The starting design was a nanobody modeled against a cupin type-2 domain-containing protein. The binding changes described here, like the structures, came from computational prediction rather than experiment.

Target sequence: MARTDCSPFDDVAMEFSDPATGGPVLRTMACWIQLIRPGVRTRAHRHTSSAVFHVFQGEGYTVIDGQKFEWREGDFFVVPTWAWHEFANQGPEEAILFSIQDIPVMKSLALYRDEAYEEHSGHQPVTSTFSC

Starting nanobody, numbered sequentially: DVQLVESGGGVVQPGGSLRLSCVASGYPFSSLSFGWYRQAPGKEREKVAHINARSDAYYADSAKGRFTISRDESKNTVYLQMNSLRPEDTAAYYCRALALERPAKYWGQGTLVTVSS

The two are predicted to dock like this:
Amino acid sequence: MARTDCSPFDDVAMEFSDPATGGPVLRTMACWIQLIRPGVRTRAHRHTSSAVFHVFQGEGYTVIDGQKFEWREGDFFVVPTWAWHEFANQGPEEAILFSIQDIPVMKSLALYRDEAYEEHSGHQPVTSTFSC
Amino acid sequence: DVQLVESGGGVVQPGGSLRLSCVASGYPFSSLSFGWYRQAPGKEREKVAHINARSDAYYADSAKGRFTISRDESKNTVYLQMNSLRPEDTAAYYCRALALERPAKYWGQGTLVTVSS
Repeated sequence: MARTDCSPFDDVAMEFSDPATGGPVLRTMACWIQLIRPGVRTRAHRHTSSAVFHVFQGEGYTVIDGQKFEWREGDFFVVPTWAWHEFANQGPEEAILFSIQDIPVMKSLALYRDEAYEEHSGHQPVTSTFSC
Repeated sequence: DVQLVESGGGVVQPGGSLRLSCVASGYPFSSLSFGWYRQAPGKEREKVAHINARSDAYYADSAKGRFTISRDESKNTVYLQMNSLRPEDTAAYYCRALALERPAKYWGQGTLVTVSS
């Protein structure tokens, strides 16, 4: 059973585990689900791992290095390595994002790093907007 | 797999009330979240209400103040209490369950609600 965490960067997040090992689903890849409550804008951070996200439920946007990407249920988007990112829920319900991330590779090579965005109360200025 | 069986649909006059039921089986009920959706002829399916595993409820603007979603752990059932019904509420109503730990989405076959004078 995965454990639920609440953080300013991911809101309510849960990692799927390999039942045989208790670790990530693969030695090189982790799978996560994030629940972003209505009205929440997460704080921006960046990490050396990259991720592919699938919008499992809801609508909102993700700001990636100042670029705003609007999404809705069924959409996919990518957060590249070391890119500032933050999530916002624009819908009336919980937004649920599934992701596949290469965190296990980065940690096994001792290359994992995570950094909070400190400017503008933790939220990036938006310079362009994109809709999937 | 999760099986969802809706019931409680029917024909009702404007201003009336109906309670829809969705019985879930095949997965631990406490681990599921649920939504009620509706689709009128010629229109896109729209979410009406959602209830998470912790019983927090959320509503579309069209449902606020008139509809109530709830869950009963002892009966493995999710309800949609619909009050003050209007002709524009006429639609097929569908229950959707989310099993976040798989992850997966499951749909019922729907139950028809008709509001007419």

The nanobody sat across a hydrophobic patch and several acidic loop residues. From CDR3, L98, L100, P103 and K105 gathered around the target's F56, while R96 and K105 formed salt bridges with its E73. From CDR2, Y58 lay against the target's P38 and P92–E94, N52 and R54 engaged its E94, and D56 sat close to that same negative charge. Framework K47 paired with the target's E93.

## Variant 1: A104→P

The mutation modeled here was A104→P, and it appeared to impair binding. This CDR3 alanine had only grazed the target's F56, and the variant could not be placed reliably. Proline may have restricted the backbone between the contacting residues P103 and K105.

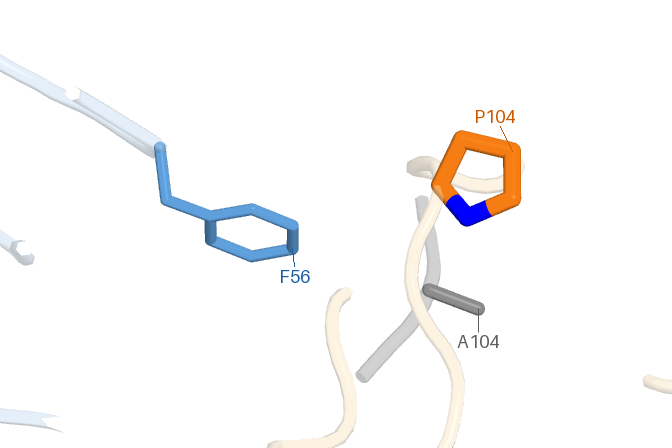
A104→P overlaid on the parent's pose near target F56, with the old side chain gray, the new one orange and target residues blue. Each close-up shows one of several predicted models, with close polar atoms joined by dashes; a bond that most other predictions lack is treated as absent in the text.

## Variant 2: Y58→W

Predicted engagement of the target by the Y58→W variant waned. The CDR2 tyrosine had rested on the target's P38, P92, E93 and E94, whereas tryptophan gave no dependable pose. A larger ring without the hydroxyl may have fitted this loop surface poorly.

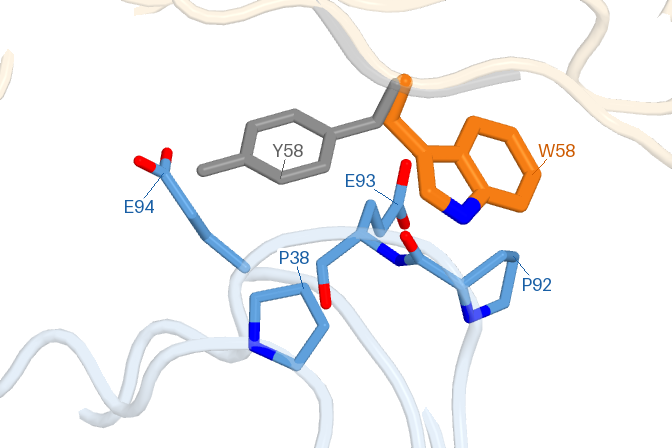
Y58→W overlaid on the parent's pose, with target P38, P92, E93 and E94.

## Variant 3: H50→G

With H50→G, computed binding went up. The CDR2 histidine had merely brushed the target's Q57, E93 and E94. Glycine made no lasting contact, and Y58 lost its packing on the target's P38 and E94. Those contacts did not explain the gain, though removing the ring may have relieved crowding. This became the parent sequence.

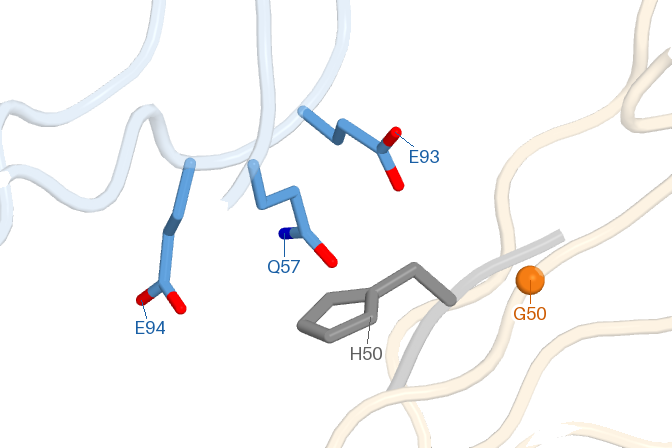
H50→G beside target Q57, E93 and E94.

## Variant 4: R96→K

In the model, R96→K appeared to impair binding severely. The CDR3 arginine had formed a salt bridge with the target's E73, but lysine yielded no trustworthy pose. Positive charge alone was apparently insufficient, perhaps because arginine reaches farther and offers a flat array of hydrogen-bond donors.

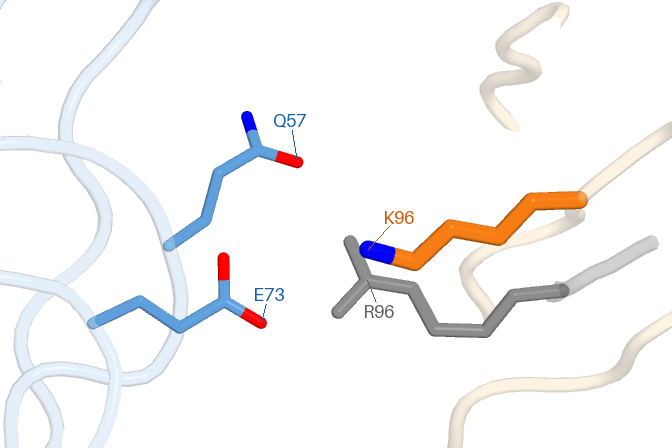
R96→K with target Q57 and E73.

## Variant 5: L98→A

Modeled engagement by the L98→A variant fell sharply. This CDR3 leucine had pressed against the target's F56 and Q57, and with alanine the binding position became uncertain. A methyl group was probably too small to cover the aromatic ring.

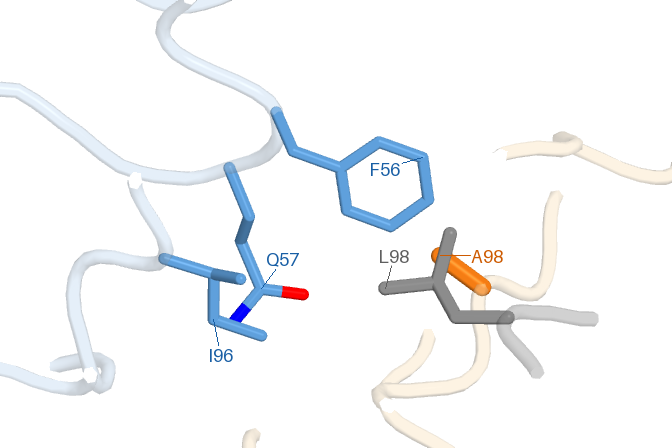
L98→A with target F56, Q57 and I96.

## Variant 6: L100→Y

Predicted binding went down with L100→Y. Leucine at this CDR3 position had nestled against the target's F56 and I96, while the tyrosine variant had no convincing pose. A rigid aromatic ring may have been the wrong shape for that spot.

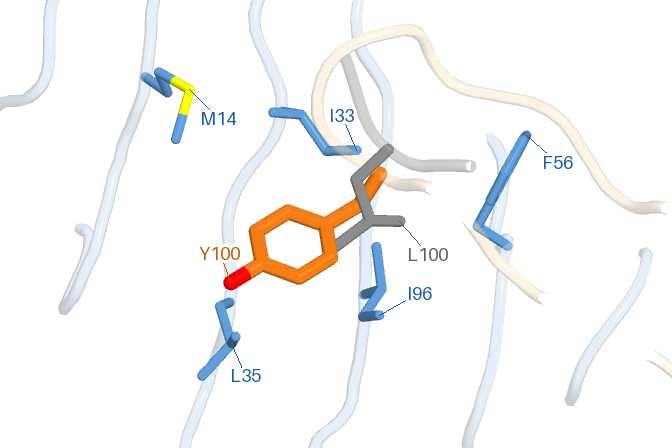
L100→Y among target M14, I33, L35, F56 and I96.

## Variant 7: A99→N

Modeling A99→N suggested enhanced binding. The CDR3 alanine had made no consistent target contact, and asparagine only skimmed the target's F56. So little contact could hardly account for the result, although an effect on loop shape was possible. The parent sequence now carried H50→G + A99→N.

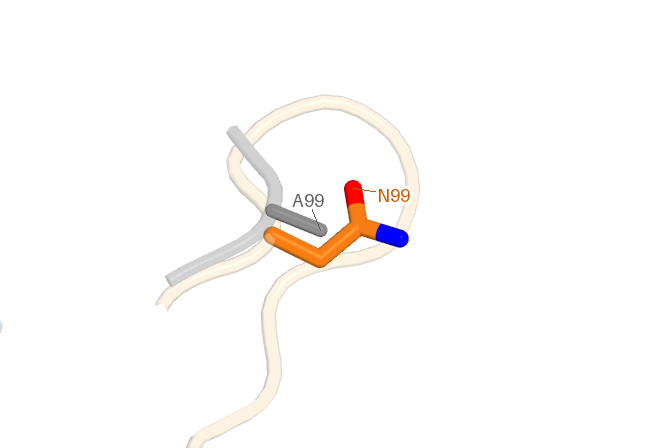
A99→N, with no target residue close enough to be drawn.

## Variant 8: L98→Q

The L98→Q variant's predicted engagement weakened. Glutamine kept leucine's packing on the target's F56 and replaced packing on its Q57 with a hydrogen bond. L100 also reached the target's I33, but K47 and R96 lost the hydrogen bonds they had made to that Q57 in the parent. Together with the alanine result, this suggested that both bulk and nonpolar character mattered.

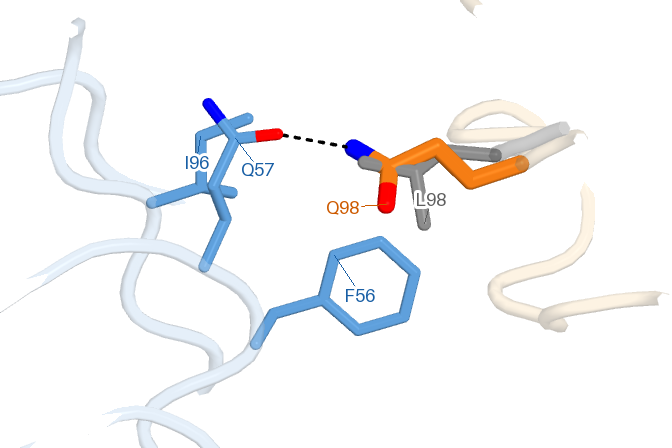
L98→Q with target F56, Q57 and I96.

## Variant 9: Y58→R

With Y58→R, computed binding dropped steeply. Tyrosine had lain against the target's P92 and E93, and arginine left the pose unresolved. A positive charge might seem suited to neighboring glutamates, but it apparently could not replace the tyrosine ring's fit.

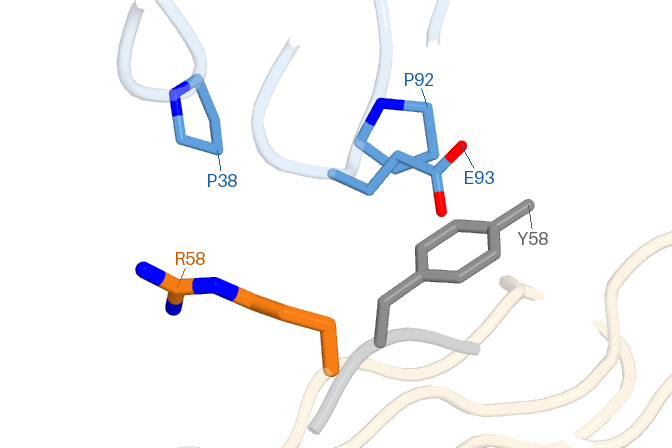
Y58→R with target P38, P92 and E93.

## Variant 10: R96→Q

When modeled, R96→Q appeared to impair binding. Arginine's hydrogen bond to the target's Q57 and salt bridge with its E73 gave way to a neutral hydrogen bond with that glutamate. L100 gained packing on the target's I33, while L98 came away from its Q57. Glutamine seemed only a partial substitute, yet it cost less than lysine had, again suggesting that hydrogen-bond geometry mattered alongside charge.

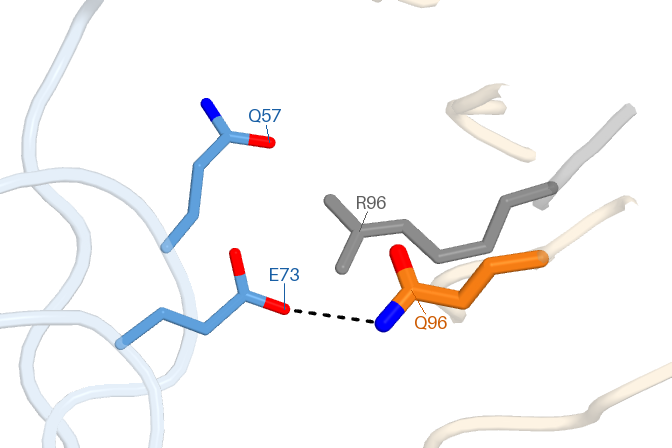
R96→Q with target Q57 and E73.

## Variant 11: R96→Y

Predicted engagement by the R96→Y variant declined dramatically. Arginine's bonds to the target's Q57 and E73 disappeared, and tyrosine found no stable contact in their place. Its uncharged, inflexible ring was presumably ill suited to reaching these polar partners.

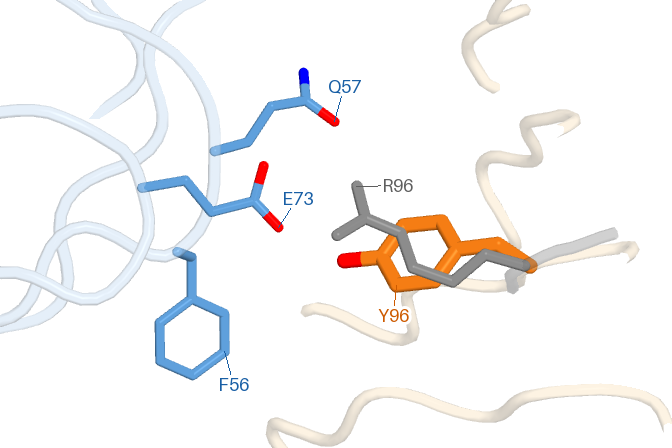
R96→Y with target F56, Q57 and E73.

## Variant 12: L100→F

Computed binding went far down with L100→F. Phenylalanine retained leucine's contacts with the target's F56 and I96 and added its I33, so the contacts alone did not explain the loss. Since tyrosine had also fared poorly, the site seemed to prefer a branched aliphatic side chain to a ring.

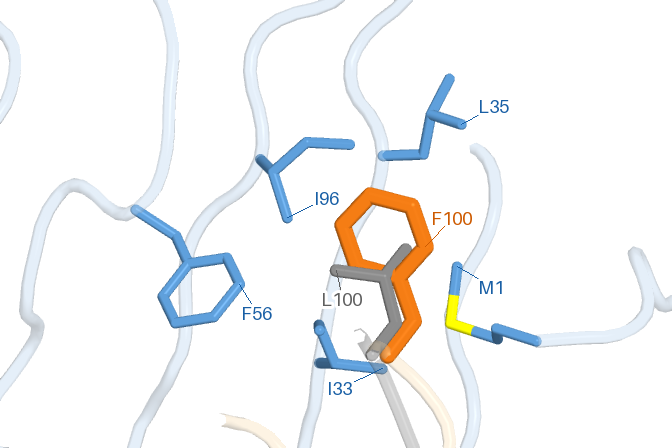
L100→F among target M1, I33, L35, F56 and I96.

## Variant 13: E101→W

The modeled E101→W mutation appeared to leave binding essentially unaffected. The CDR3 glutamate had hardly reached the target's F16, whereas tryptophan spread over its M14, F16 and I33. L100 also gained the target's I33, and D56 no longer crowded its E94. However, R96 lost its hydrogen bond to the target's Q57, and P103 its packing on the target's F16. Gains and losses may have canceled, and the mutation was not kept.

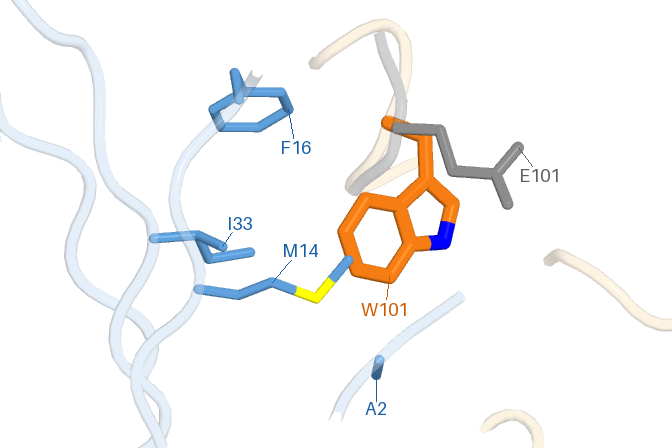
E101→W with target A2, M14, F16 and I33.

## Variant 14: P103→M

Predicted engagement by the P103→M variant intensified. In the parent, this CDR3 proline had contacted the target's F16, I33, F56 and F98. Methionine kept the same partners, while L98 lost touch with the target's Q57. The longer, flexible side chain may have filled this hydrophobic patch more snugly. The mutation joined the parent sequence.

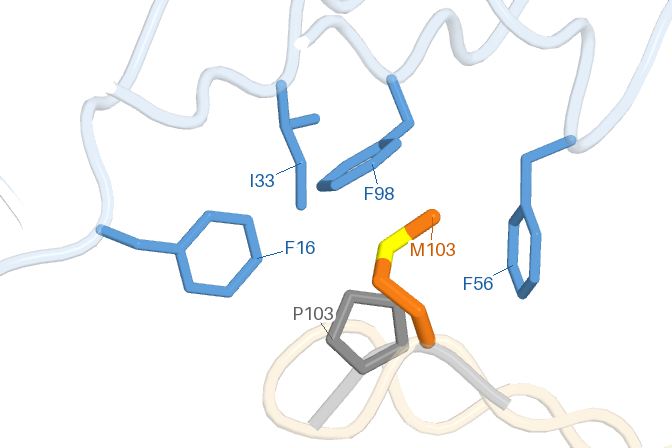
P103→M among target F16, I33, F56 and F98.

## Variant 15: Y58→R

With Y58→R on the updated parent, computed binding again went down steeply. This time arginine preserved tyrosine's packing on the target's P92 and E93 and added a hydrogen bond to that proline's backbone. Those contacts did not explain the drop, but no salt bridge formed, so the charge may have been poorly compensated.

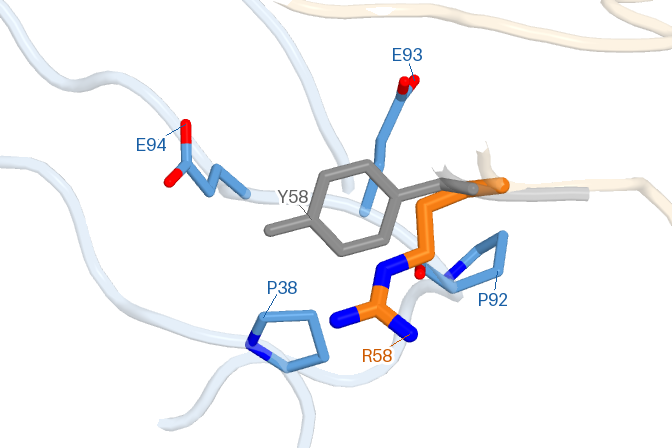
Y58→R with target P38, P92, E93 and E94.

## The resulting design

The best design carried H50→G + A99→N + P103→M. It was predicted to bind far better than the start, with moderate confidence in the modeled interface.

Final sequence: DVQLVESGGGVVQPGGSLRLSCVASGYPFSSLSFGWYRQAPGKEREKVAGINARSDAYYADSAKGRFTISRDESKNTVYLQMNSLRPEDTAAYYCRALNLERMAKYWGQGTLVTVSS

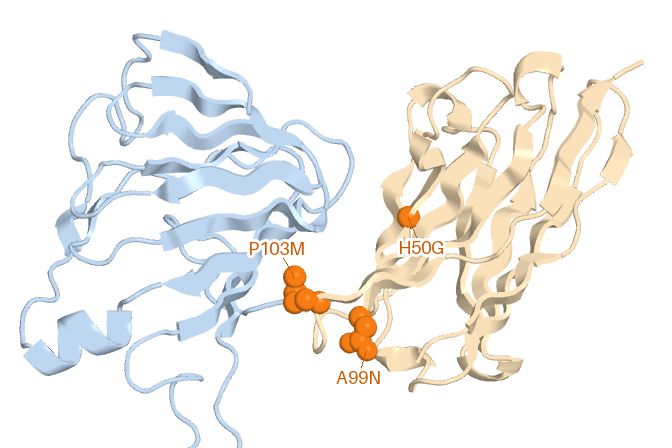
The final complex, with the target pale blue, the nanobody pale orange and side chains that differ from the start as orange spheres.

The predictions favored nonpolar, nonaromatic side chains around the target's F56: leucine at binder positions 98 and 100, and methionine at 103. They also favored the binder's R96 opposite the target's E73, and its Y58 against the target's P92 and E93. The binder's K47, R54 and K105 maintained salt bridges to the target's E93, E94 and E73 respectively, though none was varied. Glycine at binder position 50 and asparagine at 99 helped with little or no direct contact.

On the binder, the predictions argued against rings at 100, a small or polar residue at 98, proline at 104, and every replacement tried for R96 or Y58. Extra contacts alone did not reliably improve predicted binding, and side-chain fit appeared to matter more.